# Antibody Fv recognition of a phosphopantetheine-binding protein from Kineosporiaceae

Target: MTATTFALPDLMNLLARVGLPAAERTDDPSLTLTDIGLDSLAFLQLQTLLQQQHGVSIDESEEAADYPLGRLVELVNSSAEQEVSQP

Starting Fv, numbered sequentially along each chain: VH: QVQLVQSGAEVKKPGSSVKVSCKASGGSFSKYAFSWVRQAPGQGLEWMGGIILKVNNANYAQKFQGRVTITADESTSTAYMELSSLRSEDTAVYYCARIYFELDISSGRLTVYLDIWGQGTTVTVSS VL: QSALTQPASVSASPGQSITISCTGTSSDIGRYNSVSWYQQHPGKAPKLLIFDVSNRPSGVSHRFSGSKSGNTASLTISGLQAEDEADYYCSSRGWGGIFVFGTGTKVTVL

Predicted structure:
Amino acid sequence: MTATTFALPDLMNLLARVGLPAAERTDDPSLTLTDIGLDSLAFLQLQTLLQQQHGVSIDESEEAADYPLGRLVELVNSSAEQEVSQP
Amino acid sequence: QVQLVQSGAEVKKPGSSVKVSCKASGGSFSKYAFSWVRQAPGQGLEWMGGIILKVNNANYAQKFQGRVTITADESTSTAYMELSSLRSEDTAVYYCARIYFELDISSGRLTVYLDIWGQGTTVTVSS
Amino acid sequence: QSALTQPASVSASPGQSITISCTGTSSDIGRYNSVSWYQQHPGKAPKLLIFDVSNRPSGVSHRFSGSKSGNTASLTISGLQAEDEADYYCSSRGWGGIFVFGTGTKVTVL
């Protein structure tokens, strides 16, 4: 474990806060936000929560909804290791 | 005050497409989000889809997936909805409406509703 | 993607109170507090009455109030007036499809 450990269950907890149904909760890091049904409002909520709680900026392009969930987890962990990068 | 002004009525043949515009005035367009909602004669409101300009991404109700395209042009402050492969049951009034949204960062709750509506655009599909 | 269920019509005399129900599922009304109500007079665009279950925007009469319990939201119109004769729609967020509307309720003032 790295010193800063954001894991897929932590992402699922954030997604639950933006409306993810319990039935859509997953332990598969290869699924995308689109695969689990995230709409643009929920994506904006997630983006804001990640920025506020972890200092992570997700790409606002339409491609970000197709990122594997594991990549999002990696983004949070990479940001914590480098101390949030300047814009 | 923010106002939404829609394009005029359309008469279309089955199988064709229609593109309705919605011009916003009085505000910062780049922070807007928009829904398209239709209402067939004597029927209720039906959400078709919407676009969030901050992320330049549209979401569509499943019923319209594949037939509707929602876009926006920031330079003209105008949102668009295009519906293809028209049928007689697509005869309706089409509304644009602004999606107001606000995030409570401490709770993660989103306040969201349709606060400003355009005047509606009547689309008639007949052979 | 099913519409939220509302009664087709409700009627009452001036001065009375009415309540309009809006029933959804655990994937919309039961999951979100983003429940809104809209008033639509004939030939006009809808107008926002209530957001976040019970909040009134500026300029909306205190005669309109909203509540929610479980999968059912309610709009109450107290002190019914002639101009309240209109169609009323609820809406909610739903997972995977930003908004869903109710079937609509025609309110008739007798």

Every structure and binding effect described here is predicted by computation, not measured.

## Step 1

Heavy-chain p.Lys54Ile/p.Arg109Gly is combined with light-chain p.Ile29Val. Lys54 rests against target Leu44, Arg109 grazes target Gln45, and Ile29 has no lasting contact.

The substitutions make predicted binding stronger, and this variant becomes the running best. The new residues touch little, but heavy-chain Val112 now meets target Leu41. Shedding two long, charged side chains may help the loops settle around the target's leucines.

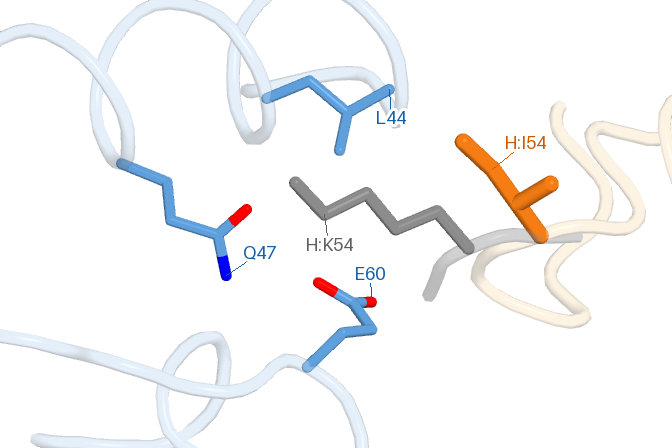
Heavy-chain p.Lys54Ile near target Leu44, Gln47 and Glu60, with the old side chain gray, the new one orange and target residues blue. In every panel, a dashed line is a polar contact in that particular model; the text follows the consensus of the predictions, so the two can differ.

## Step 2

Heavy-chain p.Ser107His accompanies light-chain p.Arg31Met/p.Tyr32Asn. The Ser107 backbone hydrogen-bonds to target Arg17, while Arg31 and Tyr32 lie against target Gly19.

The changes leave the Fv a weaker binder in the model. None of the new residues holds a contact, the pose shifts, and heavy-chain Asn59 loses its bond to the target Ser40 backbone. Releasing the Gly19 loop plausibly frees the Fv to slide.

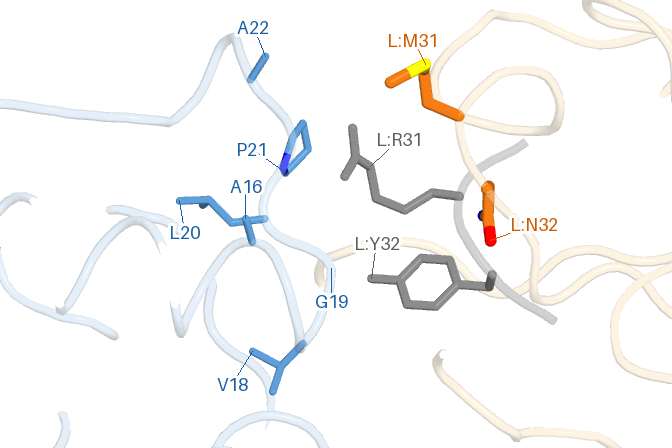
Light-chain p.Arg31Met/p.Tyr32Asn beside target Val18, Gly19, Leu20 and Pro21.

## Step 3

Heavy-chain p.Ile105Leu/p.Ser106Pro comes with light-chain p.Ser27Pro. All three sites are peripheral: Ile105 brushes target Thr48 and Gln52, Ser106 brushes Gln52, and Ser27 brushes target Pro21.

The variant is predicted to bind less avidly than the running best. Only the faint Pro21 contact disappears, which explains little. The prolines may restrict their loops unfavorably.

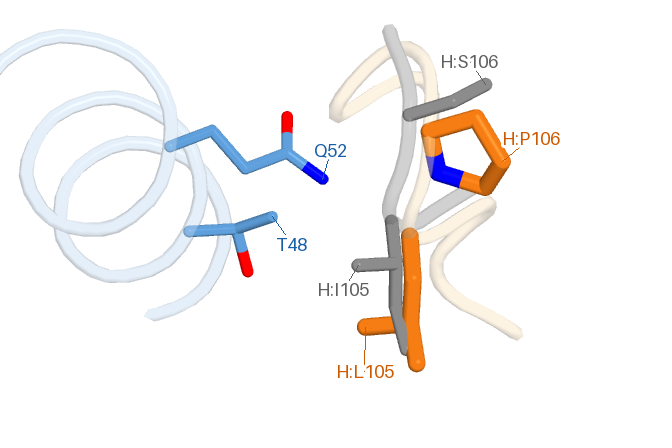
Heavy-chain p.Ile105Leu/p.Ser106Pro near target Thr48 and Gln52.

## Step 4

The substitutions are heavy-chain p.Tyr32Leu/p.Ile105Arg/p.Leu110Asp. Tyr32 has no stable contact, Ile105 skims target Thr48 and Gln52, and Leu110 sits against target Leu41 and Gln45.

This variant looks like a far worse binder in the prediction, and no reliable pose emerges. A likely contributor is Asp110, since a carboxylate beside target Leu41 would give up water for little in return.

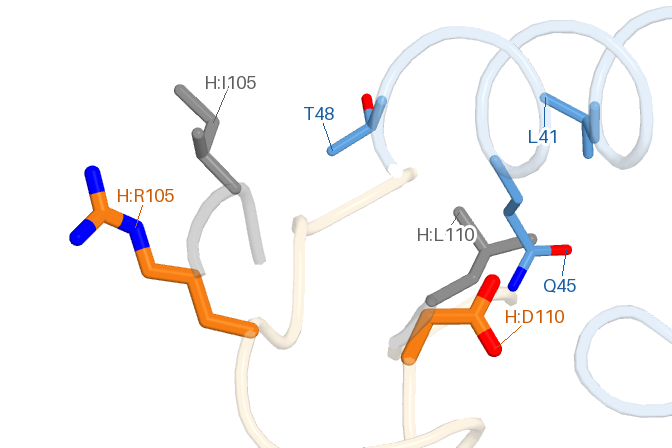
Heavy-chain p.Ile105Arg/p.Leu110Asp, overlaid on the earlier pose, with target Leu41, Gln45 and Thr48.

## Step 5

Heavy-chain p.Asn57Val/p.Gly108His is paired with light-chain p.Ser27Thr. Asn57 hydrogen-bonds to target Ser40, the Gly108 backbone bonds to target Gln45, and Ser27 grazes target Pro21.

In a word, the predicted result is worse, and by a wide margin. Thr27 sits closer against Pro21, but both hydrogen bonds vanish. Valine touches Ser40 without a polar group to offer, and histidine may disfavor the backbone shape that glycine allows.

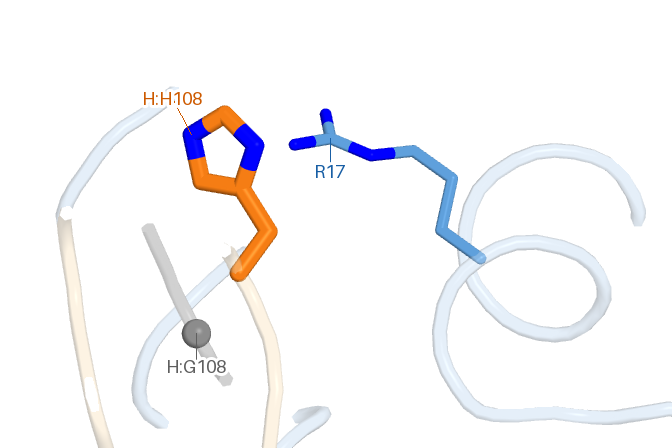
Heavy-chain p.Gly108His near target Arg17, with the old binder overlaid on the new pose.

## Step 6

Heavy-chain p.Ser107Thr/p.Leu110Phe joins light-chain p.Ser27Ile. Ser107 bonds through its backbone to target Arg17, Leu110 contacts target Leu41 and Gln45, and Ser27 lightly touches target Pro21.

Computed against the running best, the outcome is strongly negative for binding. Phe110 and Ile27 keep the old partners, but Thr107 loses Arg17, and heavy-chain Val55 and Leu103 leave target Glu60 and Leu44, respectively. The rigid ring or the branched threonine may distort CDR-H3.

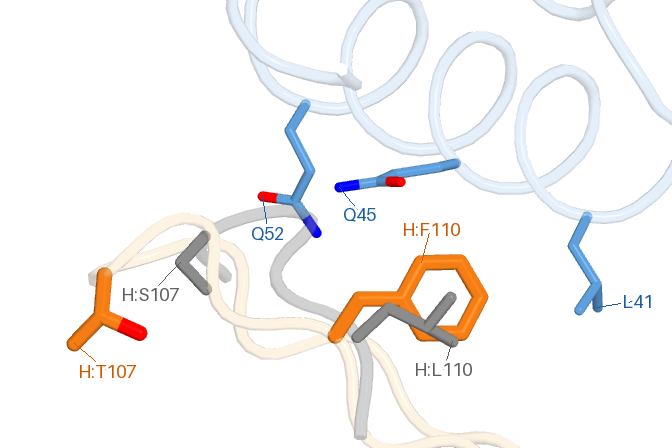
Heavy-chain p.Leu110Phe/p.Ser107Thr with target Leu41, Gln45 and Gln52.

## Step 7

Heavy-chain p.Ile52Leu/p.Ala58Thr is tested with light-chain p.Arg93His. Ile52 lies against target Ser40 and Leu41, Ala58 has no lasting contact, and Arg93 forms a salt bridge with target Asp39.

The set makes predicted binding much weaker, with no dependable placement of the Fv. Histidine is shorter than arginine and mostly neutral, so it probably cannot sustain the salt bridge. The altered branching at position 52 may also matter.

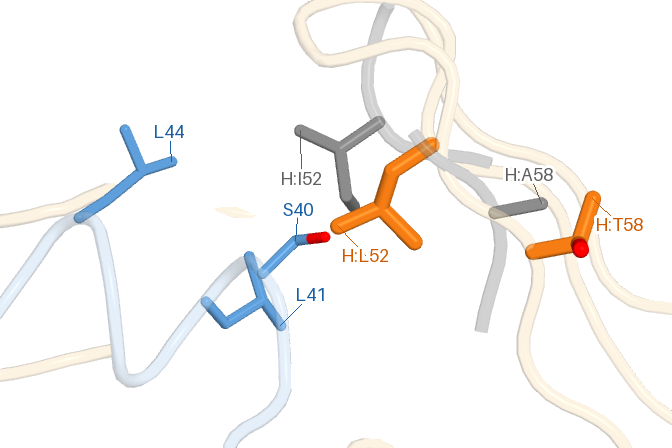
Heavy-chain p.Ile52Leu/p.Ala58Thr near target Ser40, Leu41 and Leu44.

## Step 8

Heavy-chain p.Leu110Met accompanies light-chain p.Arg31Trp/p.Gly97Asp. Leu110 contacts target Leu41 and Gln45, Arg31 contacts target Gly19, and Gly97 skims target Asp39.

These substitutions leave the Fv a stronger predicted binder, and it becomes the running best. Trp31 spreads across target Arg17, Val18 and Gly19, while Met110 and Asp97 keep the old partners. Light-chain Arg93 gains a hydrogen bond to target Gln45, and light-chain Tyr32 eases off Gly19. A broad indole plausibly suits the backbone that a glycine leaves exposed, though the three changes share the credit.

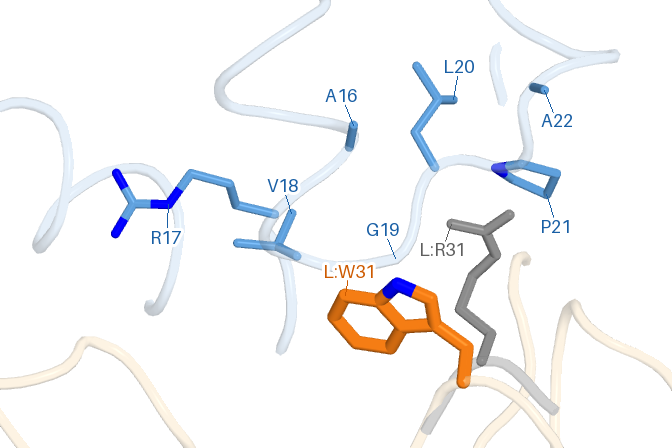
Light-chain p.Arg31Trp beside the target stretch from Ala16 to Ala22.

## Step 9

Heavy-chain p.Phe101Leu comes with light-chain p.Ser27Glu/p.Gly94Asp. Phe101 rests on target Leu41 and Leu44, Ser27 grazes target Pro21, and Gly94 grazes target Asp39.

The variant is expected to bind about as well as the running best, which stays in place. Leu101 retains both leucines, suggesting that this site needs nonpolar surface more than a ring. Gains, including Glu27 against Pro21, may offset a lost bond between heavy-chain Ile105 and target Gln52.

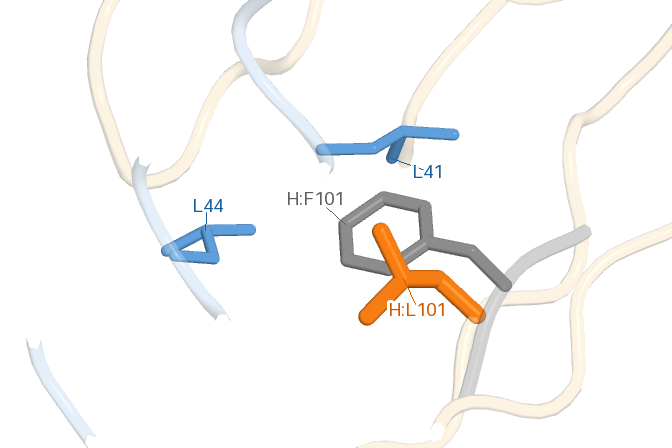
Heavy-chain p.Phe101Leu with target Leu41 and Leu44.

## Step 10

Heavy-chain p.Gly109Asp/p.Met110Asp is combined with light-chain p.Trp31Arg. Gly109 brushes target Gln45, Met110 contacts target Leu41 and Gln45, and Trp31 covers target Arg17 to Gly19.

The modelled variant looks like a worse binder than the running best. Asp110 hydrogen-bonds to Gln45 and Arg31 to the Arg17 backbone, but heavy-chain Gly108 and light-chain Arg93 lose their own bonds to Gln45. The new polar contacts apparently fail to repay those losses and the reduced nonpolar cover.

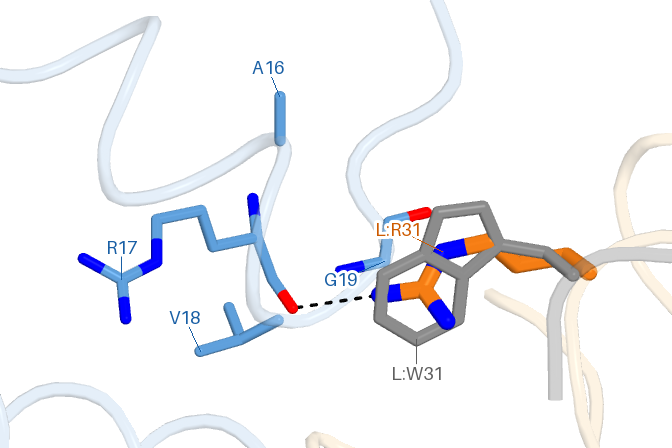
Light-chain p.Trp31Arg beside target Ala16, Arg17, Val18 and Gly19.

## Step 11

Heavy-chain p.Ser107Thr is paired with light-chain p.Tyr32Phe/p.Gly94Ala. Each old residue makes only glancing contact: Ser107 with target Arg17 and Leu49, Tyr32 with target Val18 and Gly19, and Gly94 with target Asp39.

Summed up briefly, the prediction is much worse. The Thr107 backbone bonds to Arg17 and Phe32 settles on Gly19. However, light-chain Trp31 leaves Arg17, heavy-chain Val112 leaves target Leu41, and light-chain Gly96 loses its backbone bond to target Gly37. Even small changes seem able to disturb neighboring contacts.

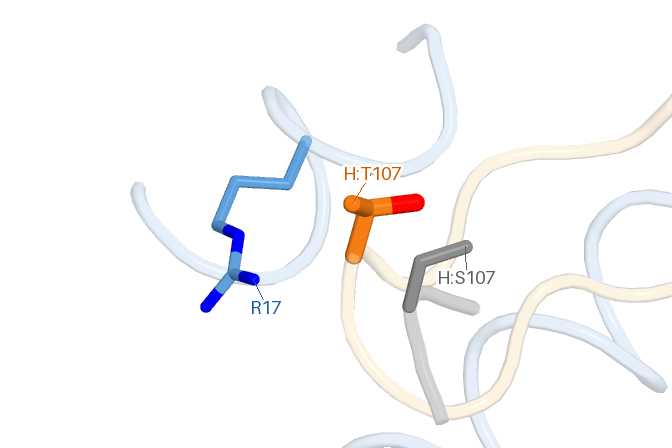
Heavy-chain p.Ser107Thr near target Arg17.

## Step 12

Heavy-chain p.Ser106Thr/p.Met110Ile joins light-chain p.Asp97Pro. Ser106 skims target Gln52, Met110 lies against target Leu41 and Gln45, and Asp97 skims target Asp39.

Relative to the running best, the computed outcome is negative for binding. The old partners remain and the Thr106 backbone even bonds to Gln52, so contacts do not explain the decline. Branched isoleucine or rigid proline may fit less comfortably.

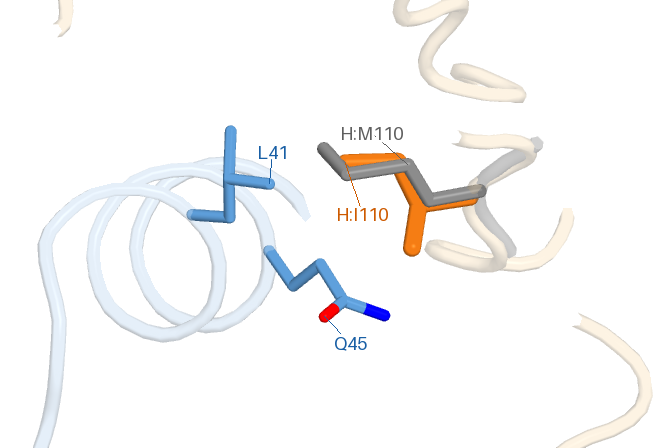
Heavy-chain p.Met110Ile with target Leu41 and Gln45.

## Step 13

The substitutions are heavy-chain p.Asn59Leu/p.Gly108Leu/p.Met110Asn. Asn59 touches target Asp39 and hydrogen-bonds to both backbone and side chain of target Ser40. Gly108 bonds to target Gln45, and Met110 contacts that residue and target Leu41.

Together they make predicted binding far weaker. Leu59 merely leans on Ser40, Leu108 loses contact, and Asn110 drifts toward target Arg17 to Gly19. The chemistry appears inverted, with a hydrocarbon facing the hydroxyl and an amide where nonpolar cover used to be.

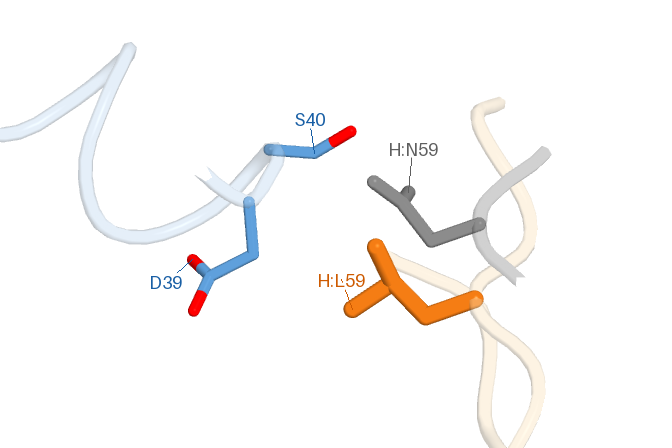
Heavy-chain p.Asn59Leu beside target Asp39 and Ser40.

## Step 14

Heavy-chain p.Asn57Ser/p.Asn59Arg/p.Met110Gln replaces both asparagines that bond to target Ser40, along with the methionine against target Leu41 and Gln45.

The changes leave the Fv a much weaker predicted binder, without a trustworthy pose. Polarity alone seems insufficient at Ser40: serine may be too short and arginine too long. Glutamine also brings a polar tip toward Leu41.

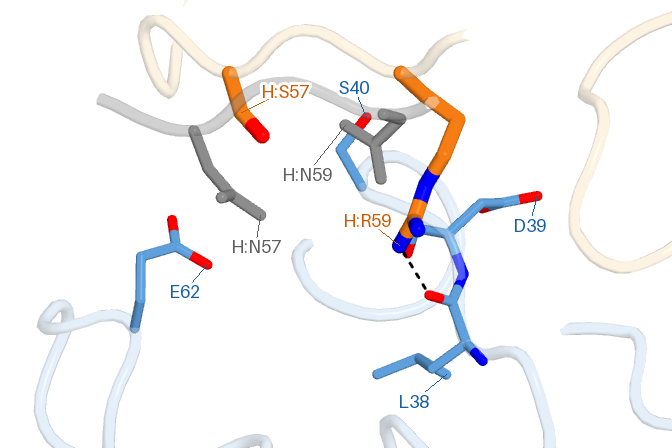
Heavy-chain p.Asn59Arg/p.Asn57Ser near target Leu38, Asp39, Ser40 and Glu62.

## Step 15

Heavy-chain p.Ile105Asn/p.Gly108His accompanies light-chain p.Ile98His. Ile105 now rests on target Thr48 and bonds through its backbone to target Gln52. Gly108 bonds to target Gln45, and Ile98 contacts target Asp39 and Leu41.

The variant is predicted to bind less avidly than the running best. His98 adds a bond to target Ser40, but heavy-chain Asn57 loses its own. Asn105 bonds to Gln52 yet leaves Thr48, and His108 disengages. These exchanges probably cannot compensate for the lost hold on Gln45.

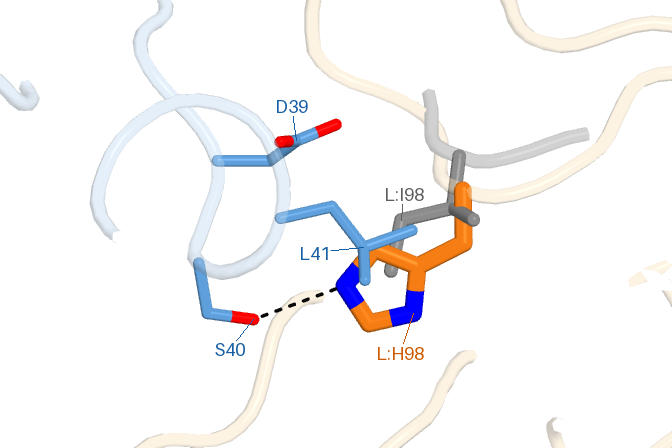
Light-chain p.Ile98His with target Asp39, Ser40 and Leu41.

## Step 16

Heavy-chain p.Ile105Leu/p.Met110Leu comes with light-chain p.Ile98Val. Ile105 engages target Thr48 and Gln52, Met110 target Leu41 and Gln45, and Ile98 target Asp39 and Leu41.

In the model, this looks like a worse binder than the running best. Leu110 and Val98 keep their partners, but Leu105 only brushes its own, and the bond from light-chain Gly96 to target Gly37 disappears. Shape seems to matter even among similar hydrophobic residues.

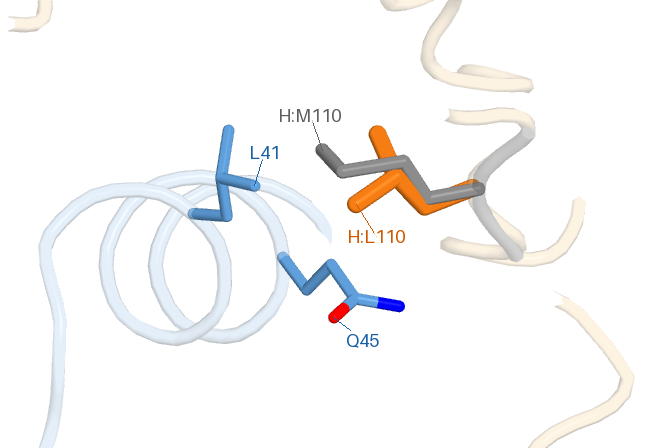
Heavy-chain p.Met110Leu with target Leu41 and Gln45.

## Step 17

Heavy-chain p.Ile52Ser is tested with light-chain p.Trp31Ile/p.Asp97Tyr. Ile52 contacts target Ser40 and Leu41, Trp31 spans target Arg17 to Gly19, and Asp97 grazes target Asp39.

The short verdict from the prediction is far worse. Ser52 only skims Ser40, Ile31 reaches just Gly19, and Tyr97 adds no contact. The smaller side chains probably leave two separate patches poorly covered.

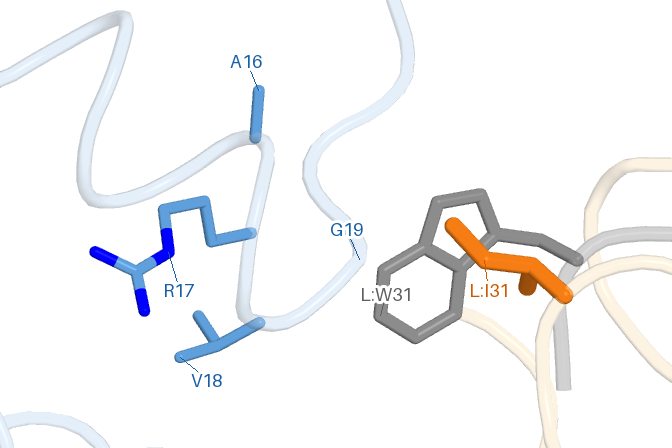
Light-chain p.Trp31Ile beside target Ala16, Arg17, Val18 and Gly19.

## Step 18

Heavy-chain p.Leu103Ile/p.Gly108Lys is combined with light-chain p.Arg93Tyr. All three old residues converge on target Gln45, Leu103 by nonpolar contact and the others by hydrogen bonds.

The computed outcome is strongly negative for binding, and the Fv finds no convincing pose. Disturbing Gln45 from several sides at once is the likely cause, though the individual effects cannot be separated.

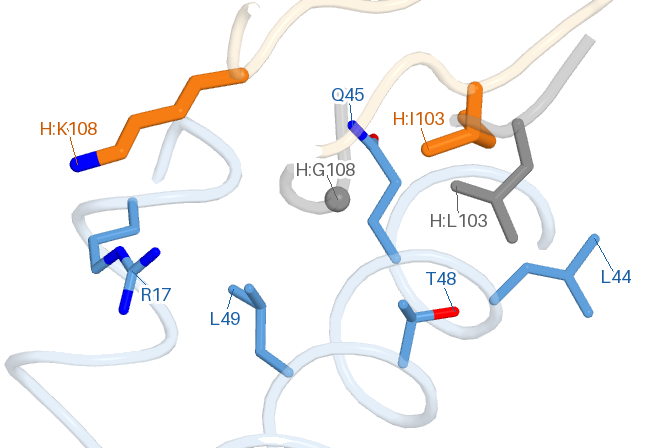
Heavy-chain p.Leu103Ile/p.Gly108Lys, overlaid on the earlier pose, with target Arg17, Leu44, Gln45, Thr48 and Leu49.

## The resulting design

The best design overall is that of step 8, carrying heavy-chain p.Lys54Ile/p.Arg109Gly/p.Leu110Met and light-chain p.Ile29Val/p.Arg31Trp/p.Gly97Asp. It is predicted to bind far better than the starting Fv, with moderate confidence in the modelled interface.

Final sequence: VH: QVQLVQSGAEVKKPGSSVKVSCKASGGSFSKYAFSWVRQAPGQGLEWMGGIILIVNNANYAQKFQGRVTITADESTSTAYMELSSLRSEDTAVYYCARIYFELDISSGGMTVYLDIWGQGTTVTVSS VL: QSALTQPASVSASPGQSITISCTGTSSDVGWYNSVSWYQQHPGKAPKLLIFDVSNRPSGVSHRFSGSKSGNTASLTISGLQAEDEADYYCSSRGWGDIFVFGTGTKVTVL

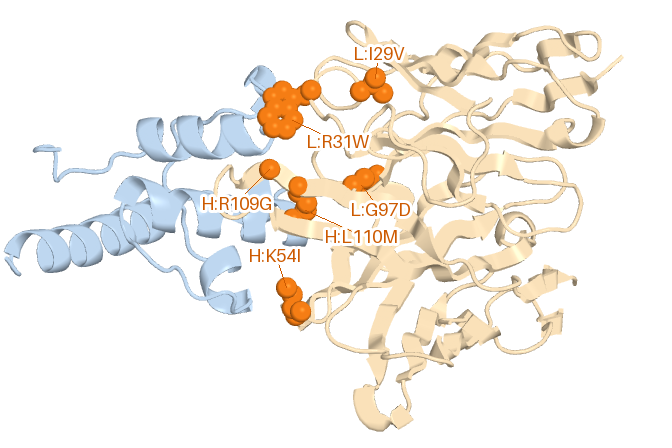
The whole final complex, with the target pale blue, the binder pale orange and side chains that differ from the start as orange spheres.

## What the target wants from a binder

The predictions favor nonpolar cover over target Leu41 and Leu44, supplied by heavy-chain Ile52, Ile54, Val55, Phe101, Met110 and Val112 and light-chain Ile98. Leucine appears tolerable at heavy-chain 101, while flexible methionine fares best at 110.

Polar sites favor precisely placed partners. Target Ser40 takes heavy-chain Asn57 and Asn59, and target Gln45 takes light-chain Arg93 and the heavy-chain Gly108 backbone, with heavy-chain Leu103 alongside. Heavy-chain Ile105 holds target Thr48 and Gln52.

The target surface around Gly19 favors broad aromatic side chains. Light-chain Trp31 covers target Arg17 to Gly19, while light-chain Trp95 spans target Val18 to Pro21 and bonds to the target Ile36 backbone, beside the bond from light-chain Gly96 to target Gly37.

Because every step combines substitutions, the cautions are inferences. The predictions disfavor polar or aromatic residues at heavy-chain 110, replacing heavy-chain Gly108, Asn57 or Asn59 or light-chain Arg93, shrinking heavy-chain Ile52 or light-chain Trp31, and trading close nonpolar contact for a new hydrogen bond.